User: The target is an SIS domain-containing protein from the Terrabacteria group, possibly just one domain of it: MTSQRLREMLDEHLESAGMLANVFPAVEALGDAICEALGNGNQIITFGNGGSAAEAGHLAAELLGRAGREREPLAAIALNADAATVTAIANDYGYAEVFARQVRGLANAGDIVLGISTSGRSENVLRGLRAGHDAGAVTALLTGDAGTQGSDGVDHLVGVPSSSTSRIQELHLIVVHLLCEIVDAWAMDQGGASTRPRPKASAAAPSRPARSPSSAGRTSRSRTN
The starting binder is a nanobody: QVQLQESGGGLVQAGGSLRLSCAASGYTFSDLNFGWYRQAPGKEREFVAAINYKGMTGYADSVKGRFTISRDNAKNTVYLQMNSLKPEDTAVYYCAAHYKDDPYNRYWGQGTQVTVSS

Backbone model:
């Protein structure tokens, strides 16, 4: 890799980042949906492959820990985090099912199911998003330029302005931080309420309400279902 | 292969305006992303403005509000309208392009000189 190639990669980043404000309306809409879900006691479920798996984990860590401001932990889970679960599902059901099967078991109506895929065509991500839809979750996809073509049916689509995987992932990290800023601002506006109520969608104090029949979340929970 | 030719540079007083053009030849102009860059003597080339194949635009902070990039697919030309010019805008301005699916194969023009006198 020559110095010229390194500079060209930096220049590509600068071009793409210079265009990023074009997706701010989509980022704001997704951030608002995340805040609404958290305020209703729902959770954020994230997943992706490779570098996008790391970004899914980063978002979950920012919500459960904190991004920059002190606040209560916020419900989030990255589905890449448990290697035993990933390997078990991949071995028994195939790698295309590694996110969808977890979503069927974990998602409640009104949750945010957020996939991260630079191509927008990763089969395991798309199946995870479909499972979220069937569970009555609000679905979101972070993707690149081309991913906007194959993403019919998600509720929130953020397609960053690049077709290069590395540049897309750089911009996705910016988007993750912007979402965290929106969430932090919302959490501060909750004011003297040190915590939001966090009833689960299945908040009956049950031994375990069934999220698993993704019962087509048509049951209503989320404001829209 | 894409070939790029810039034009429209020259000498202008501070506060003035210039419009640069970048004529592109080659296949499928509508699939190209374009950028304007500039290089002052003794400095590294720096990003100025970009327009992608969908018409999304982006700008360096130093030129926001003063410069406008646009494209005319019928004329295979990209423009940089530069208003409220300052002496620090003095540089050679380069047009660059790449296919939306091939960011590593950049094509560069030979540049056009812009000189802003105080």
């Amino acid at each position: 890799m020559t110095s010229q190639r390194l500079r060209e990669m930096l220049d590509e980043h600068l071009e793409s980042a210079g265009m990023l404000a074009n997706v701010f309306p989509a980022v704001e809409a997704l951030g608002d949906a995340i805040c609404e879900a958290l305020g209703n006691g729902n959770q954020i479920i994230t997943f992706g492959n490779g570098g996008s798996a790391a970004e899914a984990g980063h978002l979950a860590a920012e919500l459960l820990g904190r991004a920059g401001r002190e606040r209560e932990p916020l419900a989030a889970i990255a589905l890449n985090a448990d290697a035993a679960t990933v390997t078990a599902i991949a071995n028994d059901y195939g790698y295309a099912e590694v996110f969808a099967r977890q979503v069927r078991g974990l998602a409640n109506a009104g949750d945010i199911v957020l996939g991260i895929s630079t191509s927008g065509r990763s089969e395991n991500v798309l199946r995870g998003l479909r499972a979220g839809h069937d569970a009555g979750a609000v679905t979101a996809l972070l993707t690149g330029d081309a991913g906007t073509q194959g993403s019919d049916g998600v509720d929130h689509l953020v397609g960053v302005p690049s077709s290069s995987t590395s540049r897309i992932q750089e911009l996705h990290l910016i988007v993750v931080h912007l979402l965290c800023e929106i969430v932090d601002a919302w959490a501060m506006d909750q004011g003297g309420a040190s915590t939001r109520p966090r009833p689960k969608a299945s908040a009956a104090a049950p031994s375990r309400p069934a999220r698993s029949p993704s019962s087509a979340g048509r049951t209503s929970r989320s404001r829209t279902n | 292969q894409v070939q790029l030719q810039e034009s429209g540079g020259g000498l202008v007083q501070a506060g003035g305006s210039l419009r640069l053009s970048c004529a592109a030849s080659g296949y499928t102009f509508s699939d190209l992303n374009f950028g304007w860059y500039r290089q002052a003597p003794g400095k590294e080339r720096e990003f100025v403005a970009a327009i992608n194949y969908k018409g999304m635009t982006g700008y360096a902070d130093s030129v926001k509000g003063r410069f406008t990039i646009s494209r005319d697919n019928a004329k295979n030309t990209v423009y940089l309208q530069m208003n409220s010019l300052k002496p620090e805008d003095t540089a050679v301005y380069y047009c660059a392009a790449h296919y939306k699916d091939d960011p590593y194969n950049r094509y560069w023009g030979q540049g056009t000189q812009v000189t802003v006198s105080s």
How does it sit?

Advisor: Every structure and outcome here is computed, with no experimental check. Numbering runs sequentially along each chain.

The nanobody lies along the target's N-terminal helical stretch. Its framework residues Y37 and F47 cover the target's D11, L14 and E15, while E44 pairs with R7. CDR2 reaches the target's M19, N22 and D145, and CDR3 meets E8, M9, E12, E15 and S163. Each step makes swaps in the binder's best version so far, the parent.

User: The binder's Y53 rests on the target's D145, H98 grazes E15, and Y104 lies against M9. Are Y53T, H98E and Y104L together predicted to weaken binding?

Advisor: Yes, greatly, and no reliable pose emerges. Glutamate near the target's E15 may be repelled, though the other swaps could also contribute.

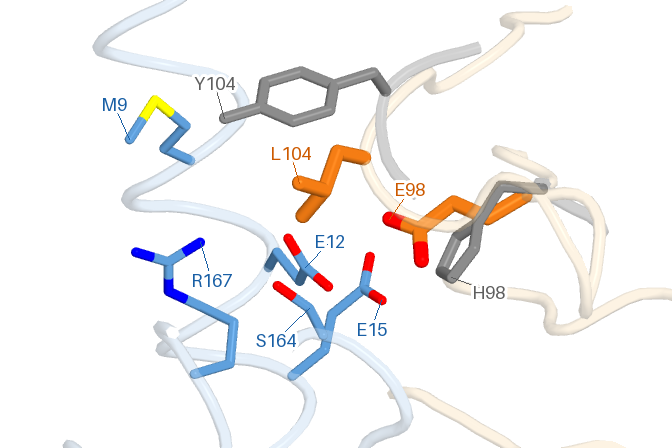
Y104L and H98E overlaid on the parent's pose near the target's M9, E12 and E15, with old side chains gray, new ones orange and target residues blue. Throughout, dashed lines are the polar contacts of just the one model drawn; the text counts only contacts that most of the models share.

User: Next come M56Y, G58A and Y104F. M56 touches the target's N22, G58 skims G18 and M19, and Y104 meets M9. Does predicted affinity go up or down?

Advisor: Neither, it seems, so the parent stays. Y56 spreads across M19, N22 and P161, A58 touches G18, and F104 only brushes M9 and S164. The binder loses Y37's packing on E15 and T57's backbone hydrogen bond to N22, perhaps cancelling the gains.

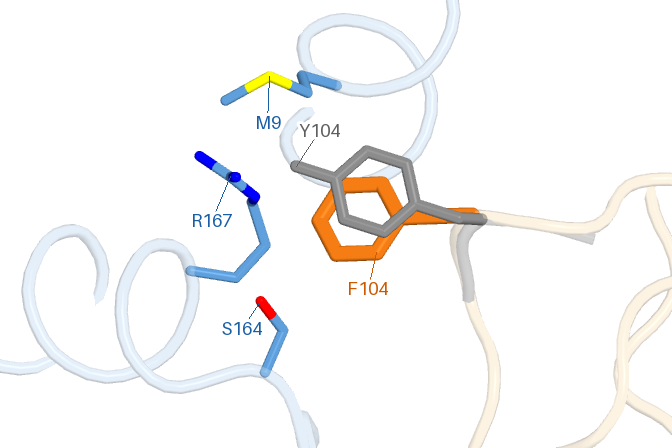
Y104F beside the target's M9, S164 and R167.

User: N52 sits against the target's M19. Is N52Y, with G58I near G18 and Y104V near M9, likely to strengthen binding?

Advisor: No, it probably weakens it sharply, leaving no dependable pose. Glycine lets the binder come close to the helix, where a branched isoleucine may not fit.

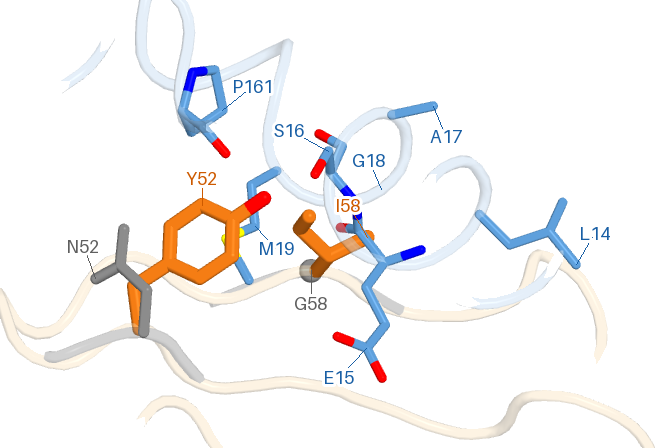
N52Y and G58I overlaid on the parent's pose near the target's E15, G18 and M19.

User: K54 just reaches the target's D145 and T148. With K54S, plus Y104F beside M9, would you expect a stronger or weaker binder?

Advisor: Much weaker, with no convincing pose predicted. The contacts don't explain it: K54 contributes little, and F104 was tolerated earlier in different company.

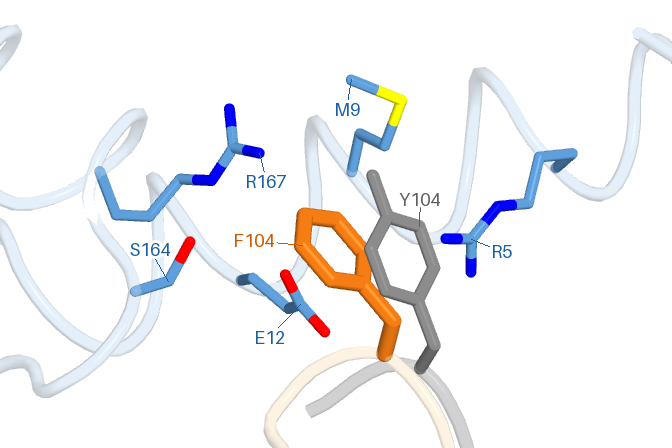
Y104F near the target's R5, M9 and S164.

User: Do M56Y, at the target's N22, and H98R, where histidine grazes E15, weaken predicted binding?

Advisor: No, they strengthen it, and both are carried forward. Y56 again covers M19, N22 and P161. R98 lies against E12 and forms a salt bridge with E15, while the binder's R106 gains one with D11. A long, positive side chain plausibly suits this acidic face, though the swaps share the credit.

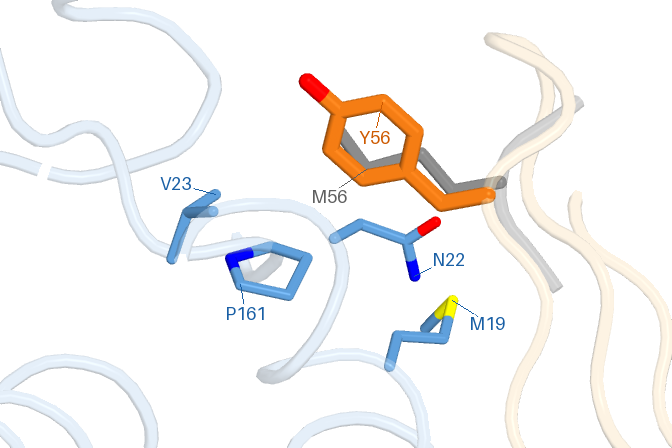
M56Y among the target's M19, N22, V23 and P161.

User: In this parent, Y104 only brushes the target's R5 and S164, and G58 still skims G18 and M19. Which way do G58Q and Y104F move expected affinity?

Advisor: Far down, and the pose becomes uncertain. Glutamine may crowd the helix, as suspected for isoleucine.

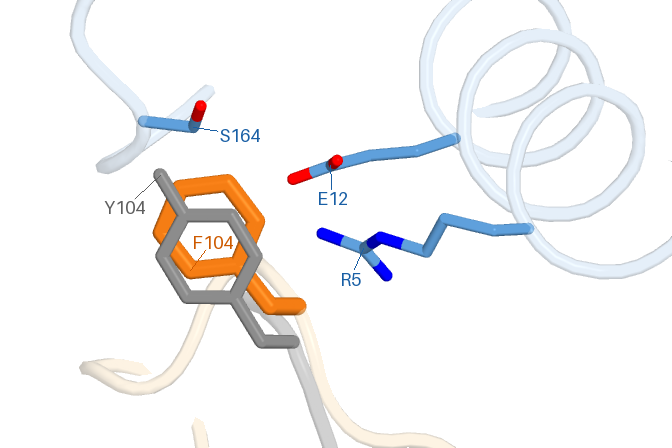
Y104F overlaid on the parent's pose near the target's R5, E12 and S164.

User: Y53 leans on the target's D145, and R106 forms salt bridges with D11 and E15. Are Y53K and R106N likely to improve binding?

Advisor: No, the prediction is far weaker, without a trustworthy pose. Asparagine lacks arginine's charge and reach, which may matter here, and lysine beside D145 fails to rescue the design.

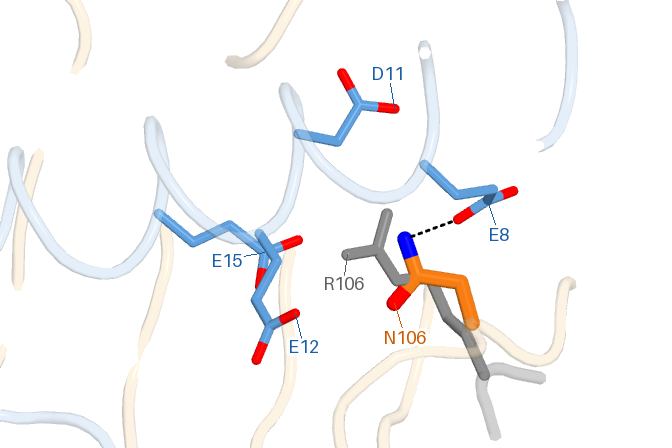
R106N facing the target's E8, D11, E12 and E15.

User: Suppose Y53L replaces the ring on the target's D145, and G58V the glycine by G18 and M19. Stronger or weaker in the model?

Advisor: Weaker by a wide margin, with no settled pose. Both changes echo earlier suspicions, about losing the ring at 53 and crowding 58, but they can't be separated.

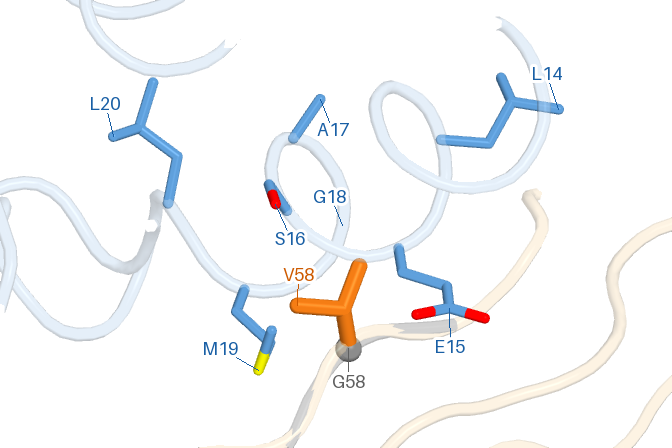
G58V overlaid on the parent's pose near the target's E15, G18 and M19.

User: N52 touches the target's M19, Y56 covers M19, N22 and P161, and P103 meets S164. Should N52E, Y56M and P103D weaken binding?

Advisor: Yes, severely, in a prediction that yields no firm pose. Two new negative charges approach an acidic surface and the broad tyrosine is gone; either could hurt.

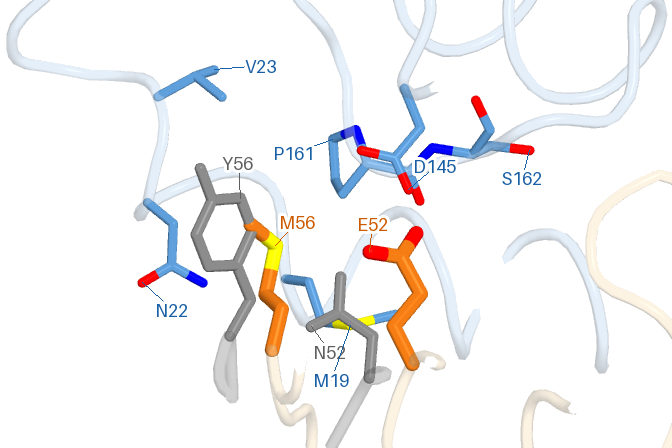
Y56M and N52E near the target's M19, N22, D145 and P161.

User: What is your view of A50F with Y104W? A50 sits against the target's E15, and Y104 grazes R5 and S164. Is predicted affinity up or down?

Advisor: Steeply down, with no reliable placement. Alanine already touches the helix, so phenylalanine may have no room, although tryptophan's bulk could matter too.

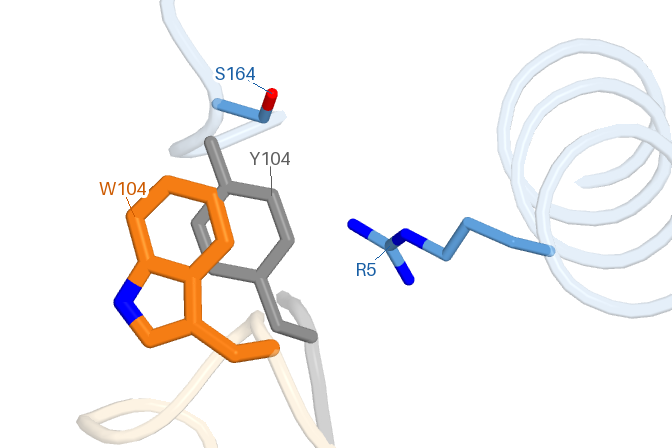
Y104W overlaid on the parent's pose near the target's R5 and S164.

User: N52 contacts the target's M19, Y53 contacts D145, and Y104 lightly meets R5 and S164. Are N52H, Y53W and Y104S likely to strengthen binding?

Advisor: Yes, likely, and this becomes the parent. H52 nestles against M19, D145 and P161, and both H52 and W53 hydrogen-bond to D145. S104 makes a backbone hydrogen bond with R5, while the binder's K54 trades a salt bridge with D145 for packing. Rings with an NH group can both cover a surface and donate to aspartate, which may explain the gain, though no swap is isolated.

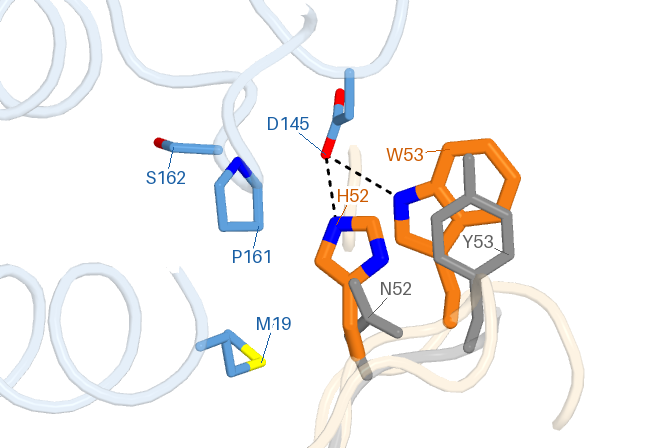
N52H and Y53W beside the target's M19, D145 and P161.

User: Y56 covers the target's M19, N22 and P161, T57's backbone bonds to N22, and P103 touches S164. Would Y56M, T57L and P103F give a stronger or weaker predicted binder?

Advisor: Far weaker, with the pose unresolved. Methionine covered less at 56 in the starting design, and replacing proline may reshape CDR3. Leucine could in principle keep the backbone bond, so its role is unclear.

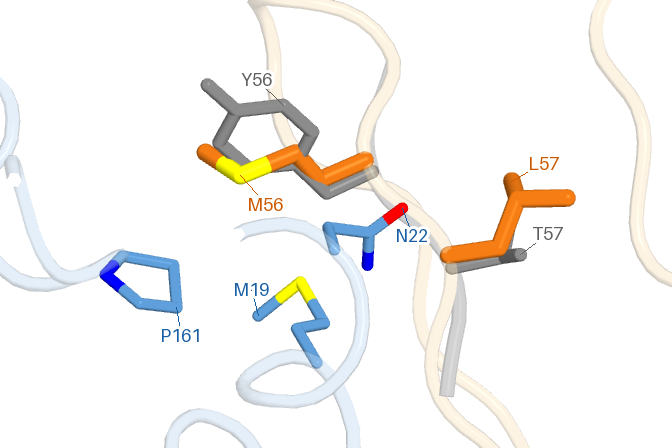
Y56M and T57L near the target's M19, N22 and P161.

User: Do A50G, Y56D and S104V weaken modelled binding? A50 meets the target's E15, Y56 spans M19, N22 and P161, and S104 has its backbone bond with R5.

Advisor: Yes, heavily, and no credible pose remains. Aspartate puts a charge on a largely nonpolar patch and glycine gives up packing, both plausible costs.

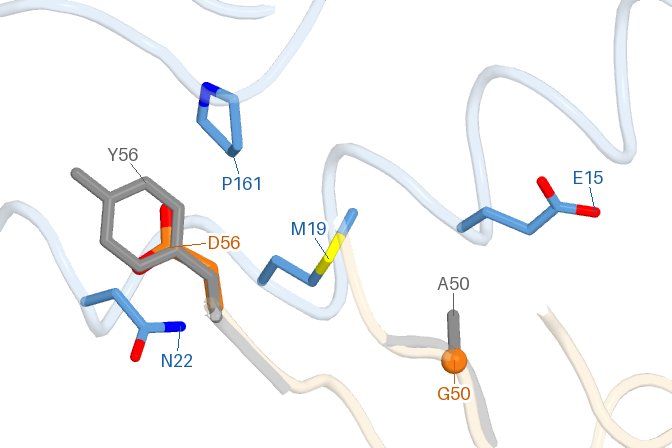
Y56D and A50G overlaid on the parent's pose near the target's E15, M19, N22 and P161.

User: K54 now lies against the target's D145 and hydrogen-bonds to its backbone and to T148. S104 bonds with R5. Do K54R and S104D push expected affinity up or down?

Advisor: Down, though a pose holds. R54 engages T148 but leaves D145, and D104 lands near the target's E12, where like charges probably repel. The binder also loses H52's packing on D145 and R98's on E15.

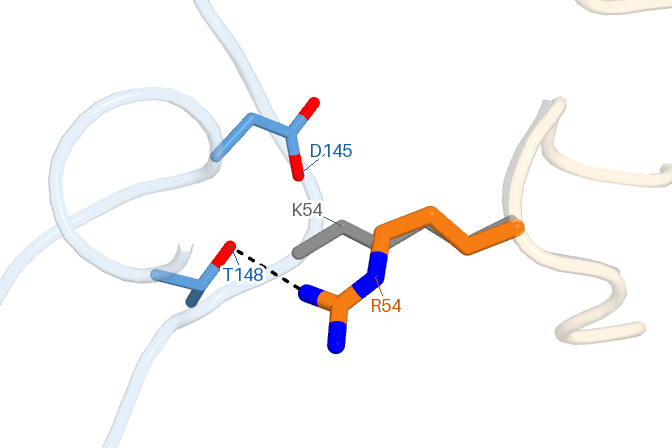
K54R beside the target's D145 and T148.

User: H52 touches the target's M19 and P161 and bonds to D145, while S104 meets R5. Are H52I and S104W likely to strengthen binding?

Advisor: No, they probably weaken it drastically, with no clear pose. Isoleucine cannot donate a side-chain hydrogen bond to D145, and tryptophan may be too large at 104.

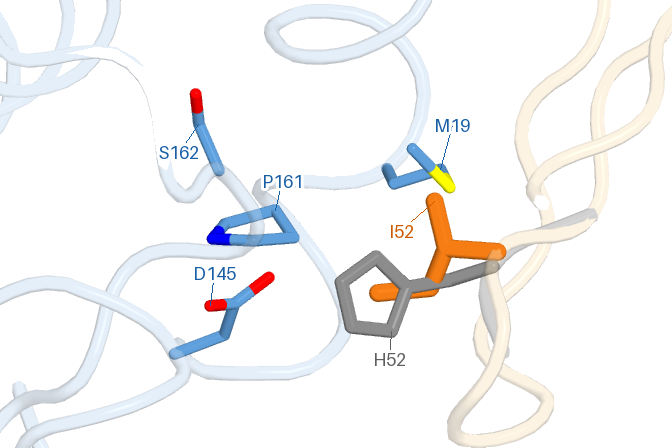
H52I overlaid on the parent's pose near the target's M19, D145 and P161.

User: K54 bonds to the target's D145 and T148, and Y59 just brushes G18. With K54N and Y59E, would you call the modelled binder stronger or weaker?

Advisor: Much stronger, so both swaps enter the parent. The new side chains don't explain it: N54 has no lasting target contact and E59 only grazes G18. Elsewhere, the binder's F47 gains packing on L14, A50 on M19 and Y56 on V23, while R98 loses packing on E15 and P103 on S164. The binder may settle more snugly against this hydrophobic strip.

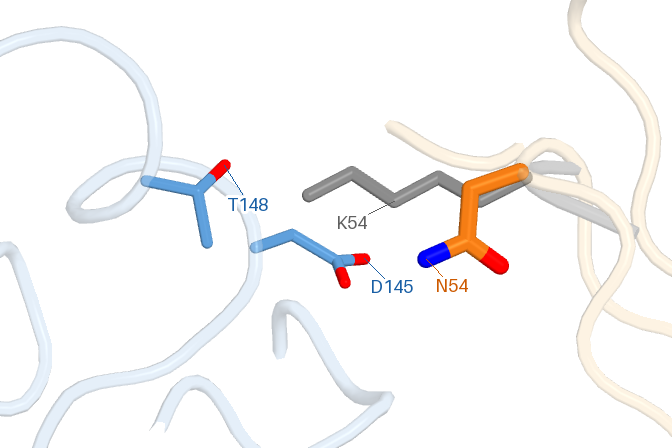
K54N near the target's D145 and T148.

User: R98 lies on the target's E12 and pairs with E15, and D101 skims S163. Are R98N and D101S predicted to weaken binding?

Advisor: Yes, greatly. N98 hardly reaches E15 and S101 has no consistent contact. The binder's P103 returns to S164, but R106 loses a salt bridge with E8. Lost charge pairing is the likeliest cause, though D101S may contribute.

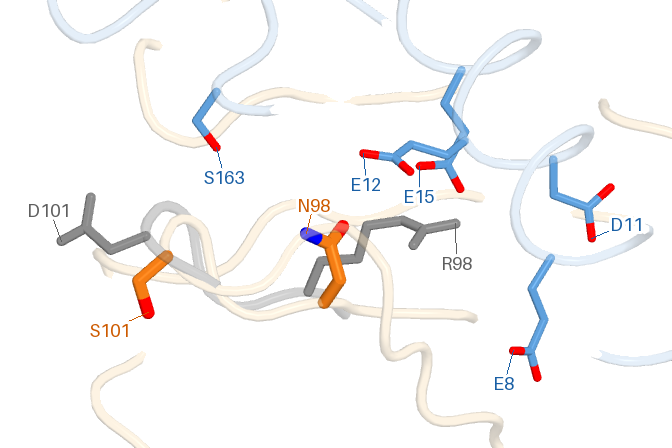
R98N and D101S near the target's E12, E15 and S163.

User: Which design comes out best, and what does this target want?

Advisor: The best carries N52H, Y53W, K54N, M56Y, Y59E, H98R and Y104S, and its predicted binding is far better than the start's: QVQLQESGGGLVQAGGSLRLSCAASGYTFSDLNFGWYRQAPGKEREFVAAIHWNGYTGEADSVKGRFTISRDNAKNTVYLQMNSLKPEDTAVYYCAARYKDDPSNRYWGQGTQVTVSS

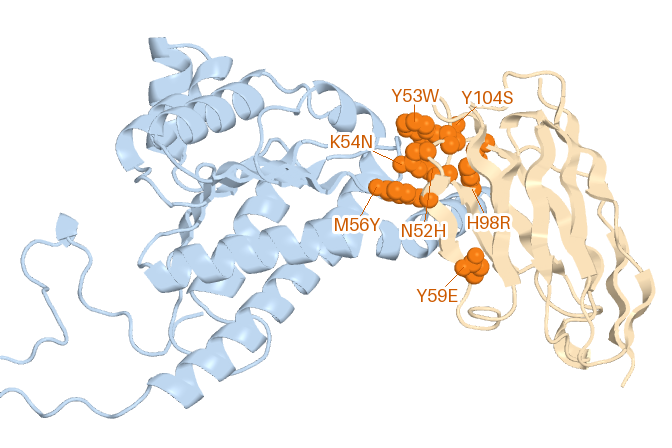
The final complex, with the target pale blue, the binder pale orange and side chains that differ from the start as orange spheres.

The predictions favor long, positive side chains at binder positions 98 and 106, facing the target's acidic E8, D11, E12 and E15. In CDR2, they favor rings that donate hydrogen bonds to the target's D145 at 52 and 53, and tyrosine at 56 over M19, N22, V23 and P161. The binder's Y37, F47 and A50 hold the helix, E44 pairs with R7, and T57 and K100 make backbone bonds with N22 and S163.

They disfavor anything larger than alanine at binder positions 50 and 58, nonaromatic residues at 53, acids at 52, 56, 98 or 104, and giving up either arginine. Since the swaps always come in groups, each of these preferences remains an inference.